The binder covers a surface of its target made of β-strand residues, the loops beside them and parts of nearby helices, with hydrophobic side chains lying among polar and charged ones. The target is a GIY-YIG domain-containing protein from the bacterial candidate phyla, and the binder is a nanobody (VHH).

Target sequence: MYNIYVLISLSDFRLYIGISEDVDKRLNQHNSGYVLATKNRRPFKLLYYECYSELSDAKRREKYLKGGKGHNELKIQIQDALIKNNYKFI

Starting nanobody: EVQLVESGGGLVQPGGSLTLSCAASGFTLGTYFSAWYRQAPGKKRELVAGVLADGRKHYMDSVKGRFTISRDNAKNSVYLQMNSLRAEDTAVYYCAAISLRLNGNDYWGQGTLVTVSS

Folding the sequences together gives this model.
């Protein structure tokens, strides 16, 4: 199973979107400083994930969510989690 | 009952020092992101410092070199040593235990006031 996961940074309160087969392990990698793209934004909290059986479907979803329309739709979809965690992008 | 209880706040002159303490009860603090946040009047709450379950520490840029976070698992407590205090450090400081996993509980203290003024 391939998971699209959404993290919030507790340092800047902005999102990070990624793919992993093991979201808990990947979250630990982010918070341990193994991921260069997120090292300076630690720590991270997991807000949301969704599962796909096929990697290509997960990658298509990730690309969509990182685009402007998909990103706005995600913010509506998980708005209560974002509010609870002080999401900053407005 | 789950509680976080802060102590050590007060009035201090610029350049002075304070130690904030936070004692946890009803849960094991060391399994959480154990953190200090602060909120100045009219401003949003911001992360000051935190210590991960594995012992790694994080500080906001403006306090690096002046503040030191530590956790004592035997006392179920987290501490913030604040040195070289400045007027802009004036805020209510909150102890927090933050779950970084999905659907975990977050716990917050009621806050302790730190005032830096001559």
């Amino acid at each position: 199973m391939y998971n699209i996961y959404v993290l919030i940074s507790l340092s800047d309160f902005r999102l990070y979107i990624g793919i992993s087969e093991d979201v808990d392990k990947r979250l630990n990698q982010h918070n341990s400083g193994y991921v260069l793209a997120t090292k300076n934004r630690r720590p991270f909290k997991l807000l949301y994930y969704e599962c796909y059986s096929e990697l290509s479907d997960a990658k298509r979803r990730e690309k969509y969510l990182k685009g402007g329309k998909g990103h706005n739709e995600l913010k509506i979809q998980i708005q209560d989690a974002l509010i609870k965690n002080n999401y900053k992008f407005i | 009952e789950v509680q976080l209880v802060e102590s050590g706040g007060g009035l201090v002159q610029p350049g002075g020092s304070l130690t904030l303490s936070c004692a946890a009860s009803g849960f094991t603090l060391g399994t959480y992101f154990s953190a200090w946040y602060r909120q100045a009047p009219g401003k949003k709450r911001e992360l000051v410092a935190g210590v991960l379950a594995d012992g790694r520490k994080h500080y906001m840029d403006s306090v690096k070199g002046r503040f030191t976070i530590s956790r004592d698992n035997a006392k179920n407590s987290v501490y913030l040593q604040m040195n070289s205090l400045r007027a802009e450090d004036t805020a209510v400081y909150y102890c927090a235990a933050i779950s970084l996993r999905l659907n975990g509980n977050d716990y917050w203290g009621q806050g302790t006031l730190v005032t830096v003024s001559s």

All structures and outcomes here come from computed predictions of the interface, with no affinity measured. Each variant is made from the running best and compared with it. Residues are numbered sequentially along each chain, not by an antibody scheme.

## Variant 1: His58 to Phe

Replacing His58 in the binder's CDR2 with Phe improves predicted binding. The histidine hydrogen-bonds to the target's Ser11 and the backbone of Arg42, and rests against Pro43. Phenylalanine gives up those bonds and lies against both Arg42 and Pro43, which suggests that nonpolar contact is worth more here. Phe58 is carried forward.

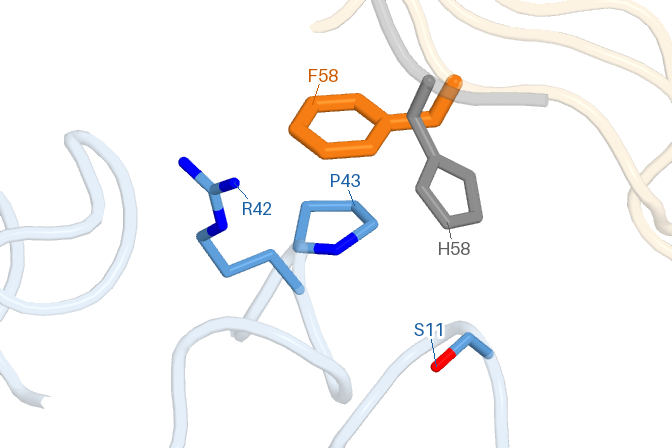
His58 to Phe beside target Ser11, Arg42 and Pro43, with the old side chain in gray, the new one in orange and the target's residues in blue. The close-ups each come from a single predicted structure, whose polar contacts are dashed; the discussion ignores those that don't recur across predictions.

## Variant 2: Phe33 to Val

Phe33 to Val, in CDR1, is strongly disfavored by the calculation. The phenyl ring sits against the target's Leu10 and Pro43, whereas valine makes no lasting contact and the binder shifts its pose. Valine is also hydrophobic, but probably too short to reach this patch.

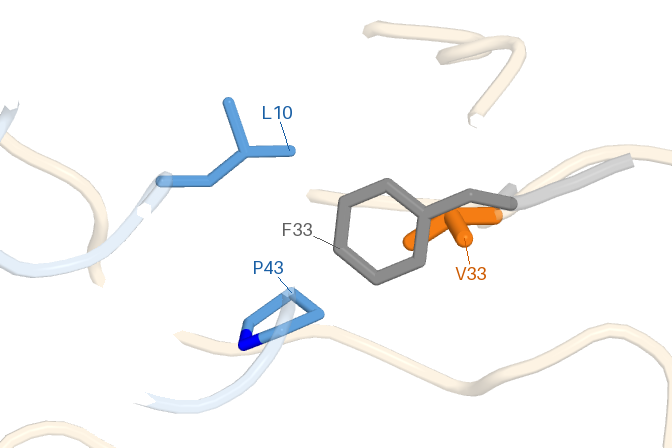
Phe33 to Val, with target Leu10 and Pro43.

## Variant 3: Phe58 to Tyr

Phe58 to Tyr is expected to reduce affinity. The ring keeps its contact with target Pro43 but no longer lies against Arg42. Tyrosine differs only by a hydroxyl, whose added length or polarity may stop the ring from settling in the same place.

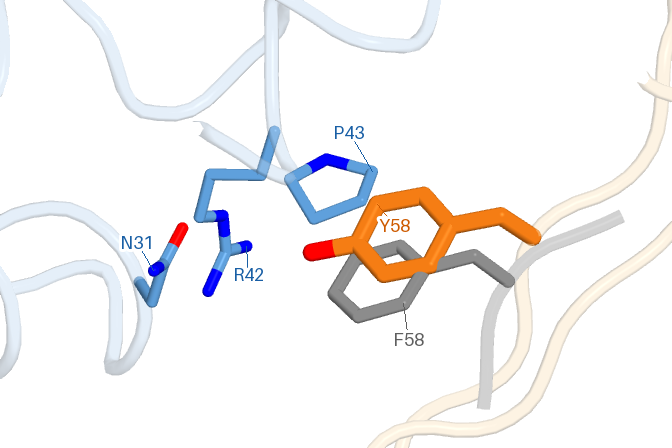
Phe58 to Tyr, with target Asn31, Arg42 and Pro43.

## Variant 4: Arg56 to Ile and Ser99 to Gly

Arg56 to Ile in CDR2, together with Ser99 to Gly in CDR3, is favored by the calculation. Arg56 contacts target Ser32 but holds its positive charge near that of target Arg42. Isoleucine only grazes Asn31 and Ser32, and the binder's Leu52 gains contact with Asn31. Position 99 brushes target Lys45 both before and after. Relief of charge repulsion is a plausible reason, though neither replacement is tested alone. Both enter the running best.

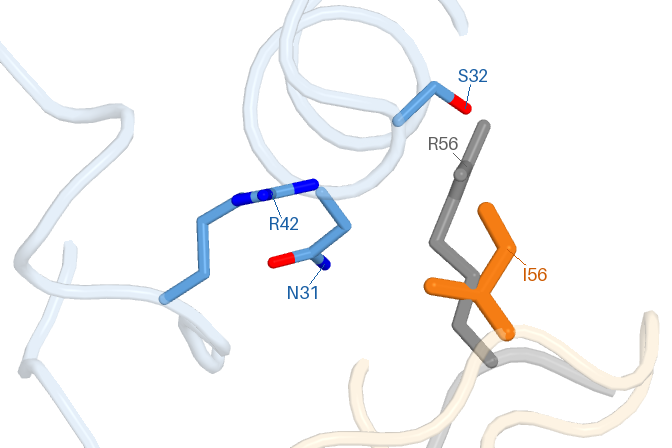
Arg56 to Ile, with target Asn31, Ser32 and Arg42.

## Variant 5: Phe58 to Gln

With Phe58 to Gln, predicted binding is reduced. Glutamine stays against target Arg42 and hydrogen-bonds to its backbone, but loses Pro43. As with histidine, hydrogen bonding seems a poor trade for a nonpolar ring that covers both residues.

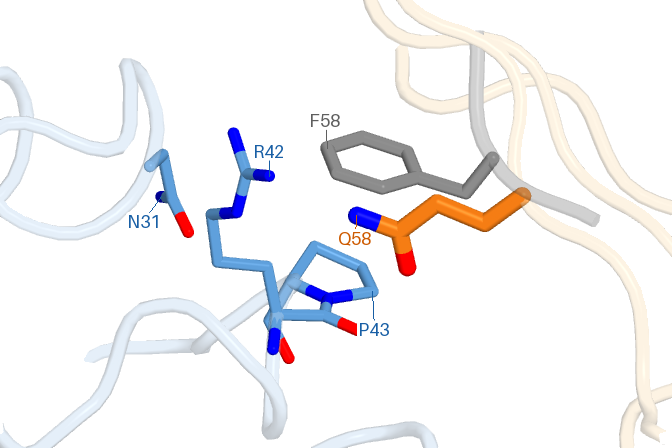
Phe58 to Gln, with target Asn31, Arg42 and Pro43.

## Variant 6: Asp106 to Asn

Asp106 to Asn, in CDR3, is expected to enhance affinity. Aspartate forms a salt bridge with target Lys45. Asparagine instead hydrogen-bonds to Lys45, Asn85 and the backbone of Lys84, while the backbones of the binder's Gly99 and Gly104 gain bonds to Lys45. An amide can donate hydrogen bonds as well as accept them, and the wider network appears to outweigh the lost charge pair. Asn106 is kept.

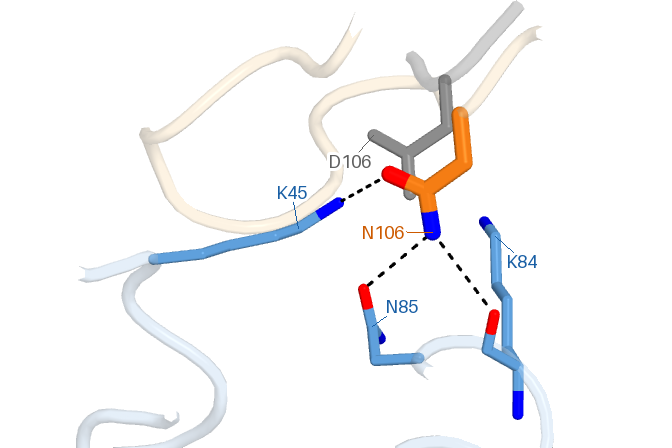
Asp106 to Asn, with target Lys45, Lys84 and Asn85.

## Variant 7: Arg101 to Asp and Asn106 to Glu

Combining Arg101 to Asp with Asn106 to Glu in CDR3 greatly reduces predicted binding. Arg101 has only glancing contact with the target's Asp24, Leu27, Lys45 and Leu46, and aspartate in its place puts a negative charge near Asp24. Glu106 loses the asparagine's hydrogen bonds and merely skims Lys45, Lys84 and Asn85. The repulsion, the lost bonds or both could be responsible.

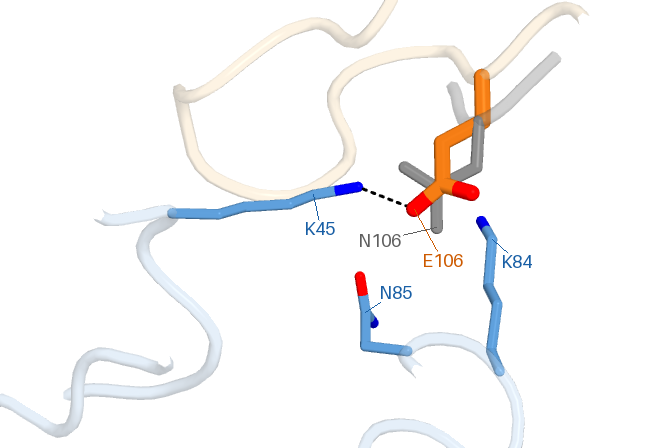
Asn106 to Glu, with target Lys45, Lys84 and Asn85.

## Variant 8: Leu100 to Trp and Leu102 to Phe

Leu100 to Trp and Leu102 to Phe, made together in CDR3, are heavily disfavored by the calculation. Leu100 lies against target Lys45 and pairs backbone to backbone with Leu46, while Leu102 covers the target's Leu46, Leu47 and Tyr49. In the variant, Trp100 meets target Leu27 instead. Phe102 takes over the backbone bond and keeps Leu46 and Tyr49, but loses Leu47. The extra bulk seems to displace the loop along the strand, though the cost cannot be assigned to either ring.

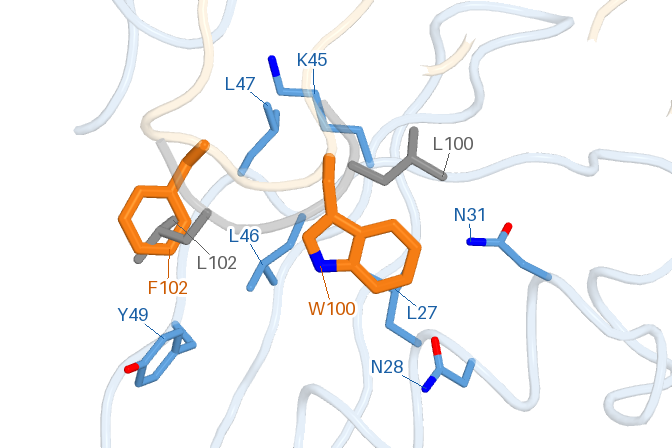
Leu100 to Trp and Leu102 to Phe, with target residues including Leu27, Lys45, Leu46, Leu47 and Tyr49.

## Variant 9: Leu100 to Asp

Leu100 to Asp is expected to reduce affinity sharply. The close fit against target Lys45 and the backbone bond to Leu46 give way to faint contact with these residues and Leu27. Elsewhere, the binder's Leu52 meets target Pro43, and its Lys44 reaches target Ile90 while nearing the like-charged Arg14. A carboxylate is probably too costly to bury where the leucine sits.

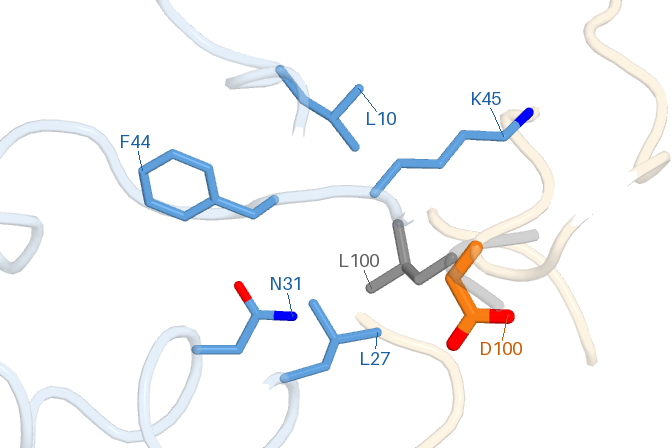
Leu100 to Asp, with target Leu10, Leu27, Asn31, Phe44 and Lys45.

## Variant 10: Phe33 to His

Changing Phe33 to His reduces predicted binding. Histidine holds on to target Pro43 but loses Leu10. Its smaller, more polar ring apparently does part of the phenylalanine's job, which fits a milder loss than that with valine.

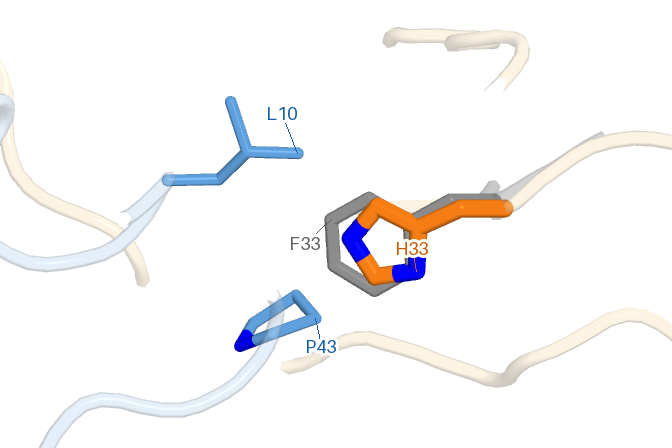
Phe33 to His, with target Leu10 and Pro43.

## Variant 11: Phe58 to Tyr and Arg101 to Pro

The pairing of Phe58 to Tyr with Arg101 to Pro is disfavored by the calculation. Tyr58 exchanges firm contact with target Arg42 and Pro43 for a light touch on Ser11 and Arg42. Position 101 stays peripheral, with proline just reaching target Leu27 and Leu46. Tyrosine alone is unfavorable in variant 3 and may explain this result too, so the proline's effect remains unknown.

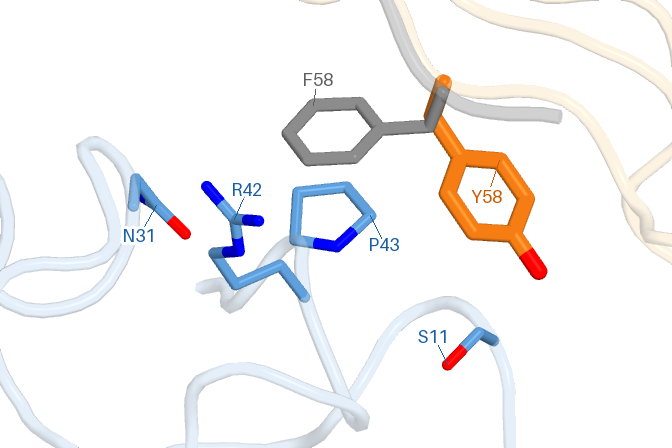
Phe58 to Tyr, with target Ser11, Asn31, Arg42 and Pro43.

## Variant 12: Ala53 to Glu

Ala53 to Glu, in CDR2, leaves predicted binding essentially unchanged. Neither side chain makes a persistent contact with the target, which is presumably why the added size and charge matter so little. The running best keeps Ala53.

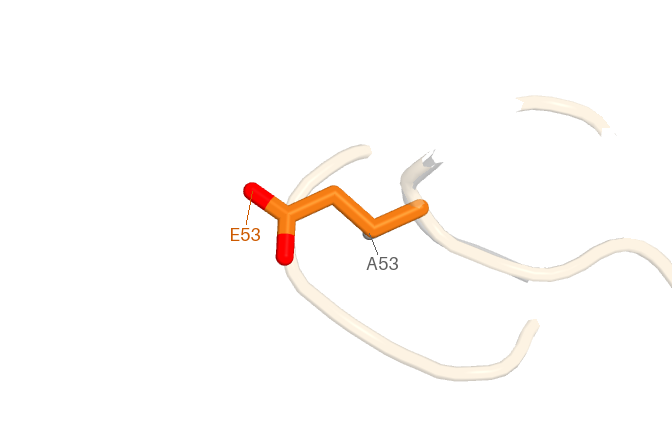
Ala53 to Glu, with no target residue close enough to be drawn.

## Variant 13: Leu100 to Val

Leu100 to Val is neither favored nor disfavored by the calculation. Valine loses the side-chain contact with target Lys45 but preserves the backbone bond to Leu46, and the binder's Leu52 picks up target Pro43. Set beside the aspartate result, this suggests that an aliphatic residue able to maintain the backbone pairing is enough. Leu100 stays.

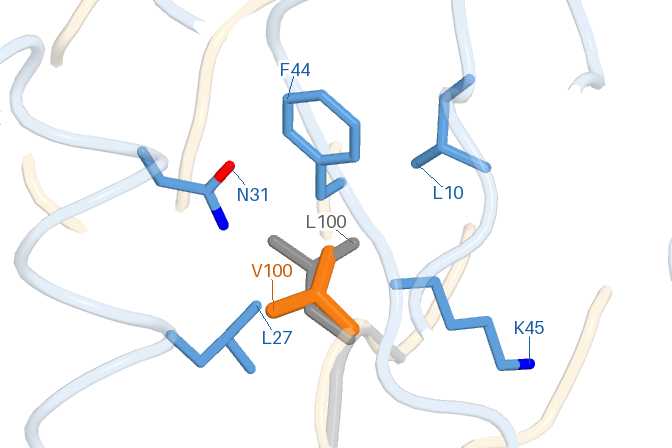
Leu100 to Val, with target Leu10, Leu27, Asn31, Phe44 and Lys45.

## Variant 14: Gly30 to Ser and Asn106 to Asp

When Gly30 to Ser in CDR1 accompanies Asn106 to Asp, predicted binding is reduced. Position 30 has no stable contact with the target in either form. Asp106 restores the salt bridge to target Lys45 at the expense of the bonds to Lys84 and Asn85, and the binder's Tyr37 loses contact with target Phe13. Aspartate is the likelier cause, since variant 6 isolates the opposite replacement.

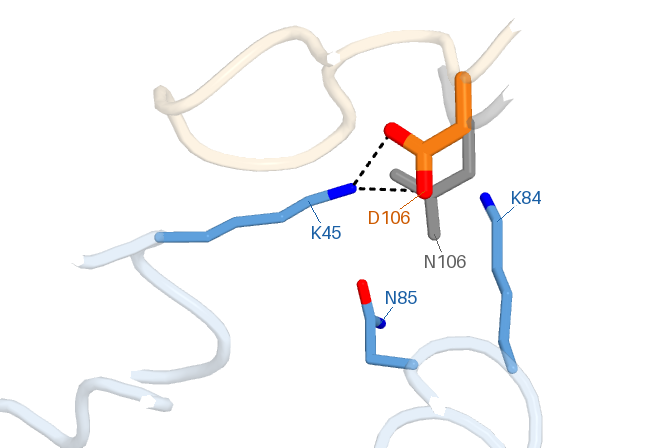
Asn106 to Asp, with target Lys45, Lys84 and Asn85.

## Variant 15: Asn105 to Glu

Asn105 to Glu, in CDR3, is expected to leave affinity about the same. Asparagine grazes target Lys45, and glutamate grazes both Lys45 and Lys84 without forming a salt bridge. Merely placing an acid near these lysines seems to add little, and Asn105 remains.

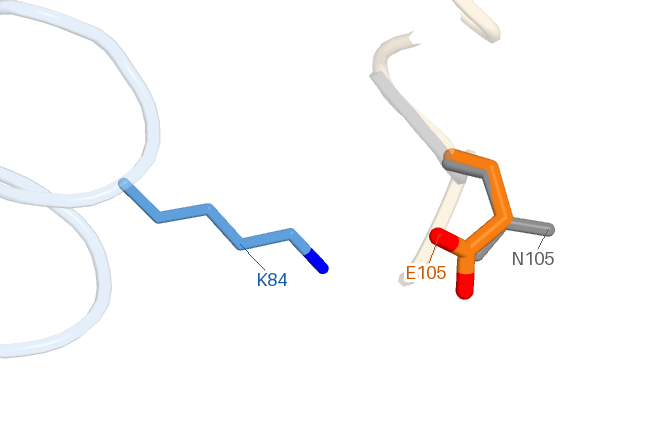
Asn105 to Glu, with target Lys84.

## Variant 16: Gly99 to Arg and Asn105 to Ile

With Gly99 to Arg and Asn105 to Ile, predicted binding falls steeply. Arg99 retains the backbone bond to target Lys45, while position 105 swaps a slight contact with Lys45 for one with Lys84. The clearer losses lie elsewhere in the binder: Leu52 leaves target Asn31, Gly104 loses its bond to Lys45, and Asn106 its bond to the Lys84 backbone. A large cation near Lys45 or a β-branched residue within the loop could each disturb CDR3, and this variant does not separate them.

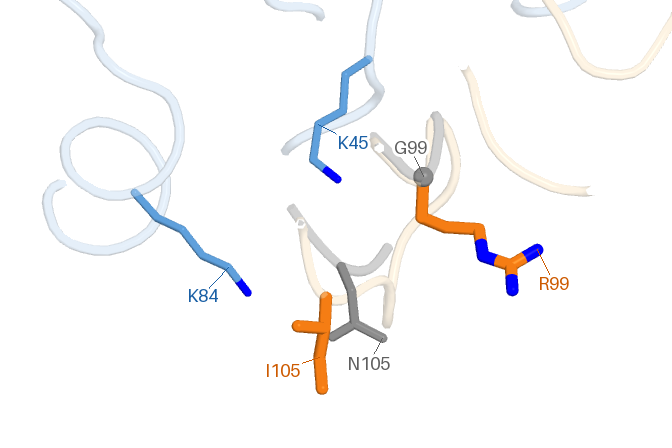
Gly99 to Arg and Asn105 to Ile, with target Lys45 and Lys84.

## Variant 17: Gly104 to His

Gly104 to His, in CDR3, is disfavored by the calculation. The glycine backbone hydrogen-bonds to target Lys45, which histidine hardly reaches, and the binder's Asn106 also loses its bond to the backbone of target Lys84. Glycine may allow a close approach or a loop shape that histidine hinders.

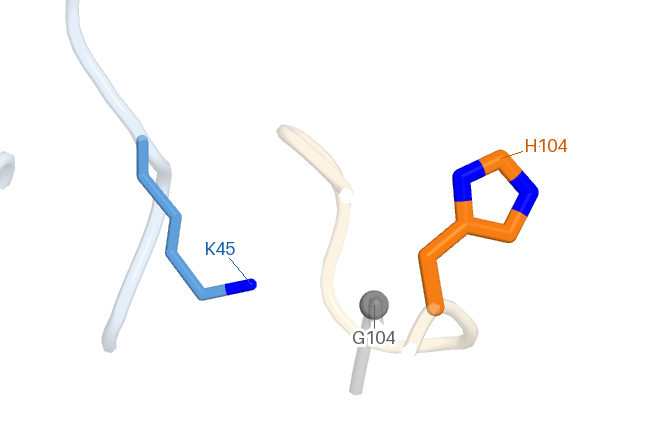
Gly104 to His, with target Lys45.

## Variant 18: Phe33 to Arg

For Phe33 to Arg, a large drop in affinity is expected. The calculation cannot place this binder reliably on the target, so its contacts cannot be interpreted. A flexible, charged side chain is presumably a poor substitute for the ring against target Leu10 and Pro43.

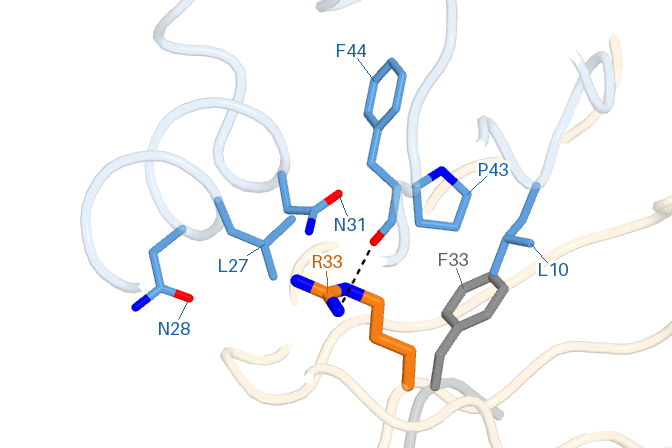
Phe33 to Arg, with target residues including Leu10, Pro43 and Phe44.

## Variant 19: Leu52 to Ser

Leu52 to Ser, in CDR2, reduces predicted binding. Leucine leans against target Asn31, whereas serine makes no sustained contact. The small polar side chain probably leaves this part of the helix uncovered, and Leu52 is retained.

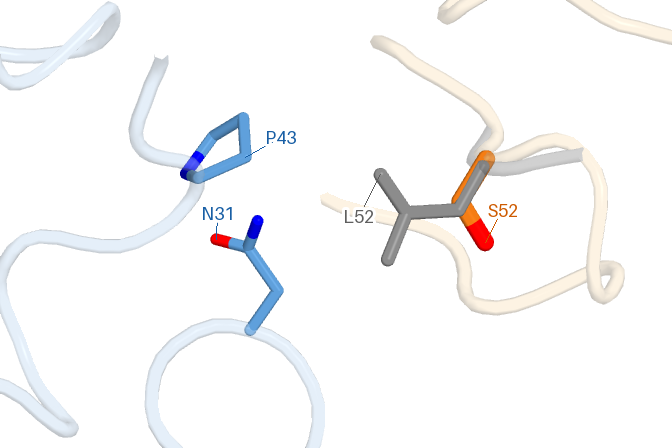
Leu52 to Ser, with target Asn31 and Pro43.

## The overall best design

Variant 6 is the overall best, carrying His58 to Phe, Arg56 to Ile, Ser99 to Gly and Asp106 to Asn. Its predicted binding is greatly improved over the start, and its interface is modelled with confidence.

Final sequence: EVQLVESGGGLVQPGGSLTLSCAASGFTLGTYFSAWYRQAPGKKRELVAGVLADGIKFYMDSVKGRFTISRDNAKNSVYLQMNSLRAEDTAVYYCAAIGLRLNGNNYWGQGTLVTVSS

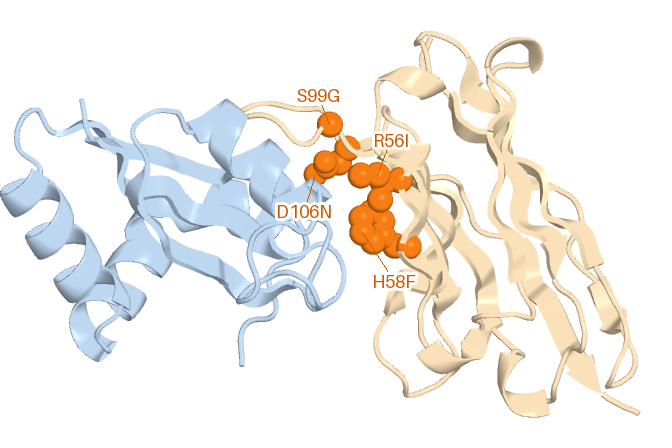
The whole final complex, with the target in pale blue, the binder in pale orange and the side chains that differ from the start as orange spheres.

## What this target wants from a binder

The predictions favor nonpolar aromatic rings around target Pro43, with the binder's Phe33 also reaching Leu10 and its Phe58 also reaching Arg42. Leucine is preferred to serine at binder position 52, against target Asn31. The neutral Ile56 lies beside target Ser32, although its benefit is seen only together with Gly99.

Along the target strand from Lys45 to Tyr49, the predictions favor an aliphatic residue, Leu or Val, at binder position 100, with its backbone paired to Leu46. The binder's Leu102 covers the adjoining hydrophobic side chains, but is never varied alone. Around target Lys45, Lys84 and Asn85, the preference is for neutral hydrogen bonding from the amide of Asn106 and the backbones of Gly99 and Gly104. Binder positions 53 and 105 tolerate glutamate without gain.

On the binder, the calculations argue against short or polar side chains at 33, polar groups at 58, an acid at 100 or 106, and histidine in place of Gly104. From paired replacements only, they also caution against larger rings at 100 and 102, an acid at 101 near target Asp24, and Arg99 combined with Ile105.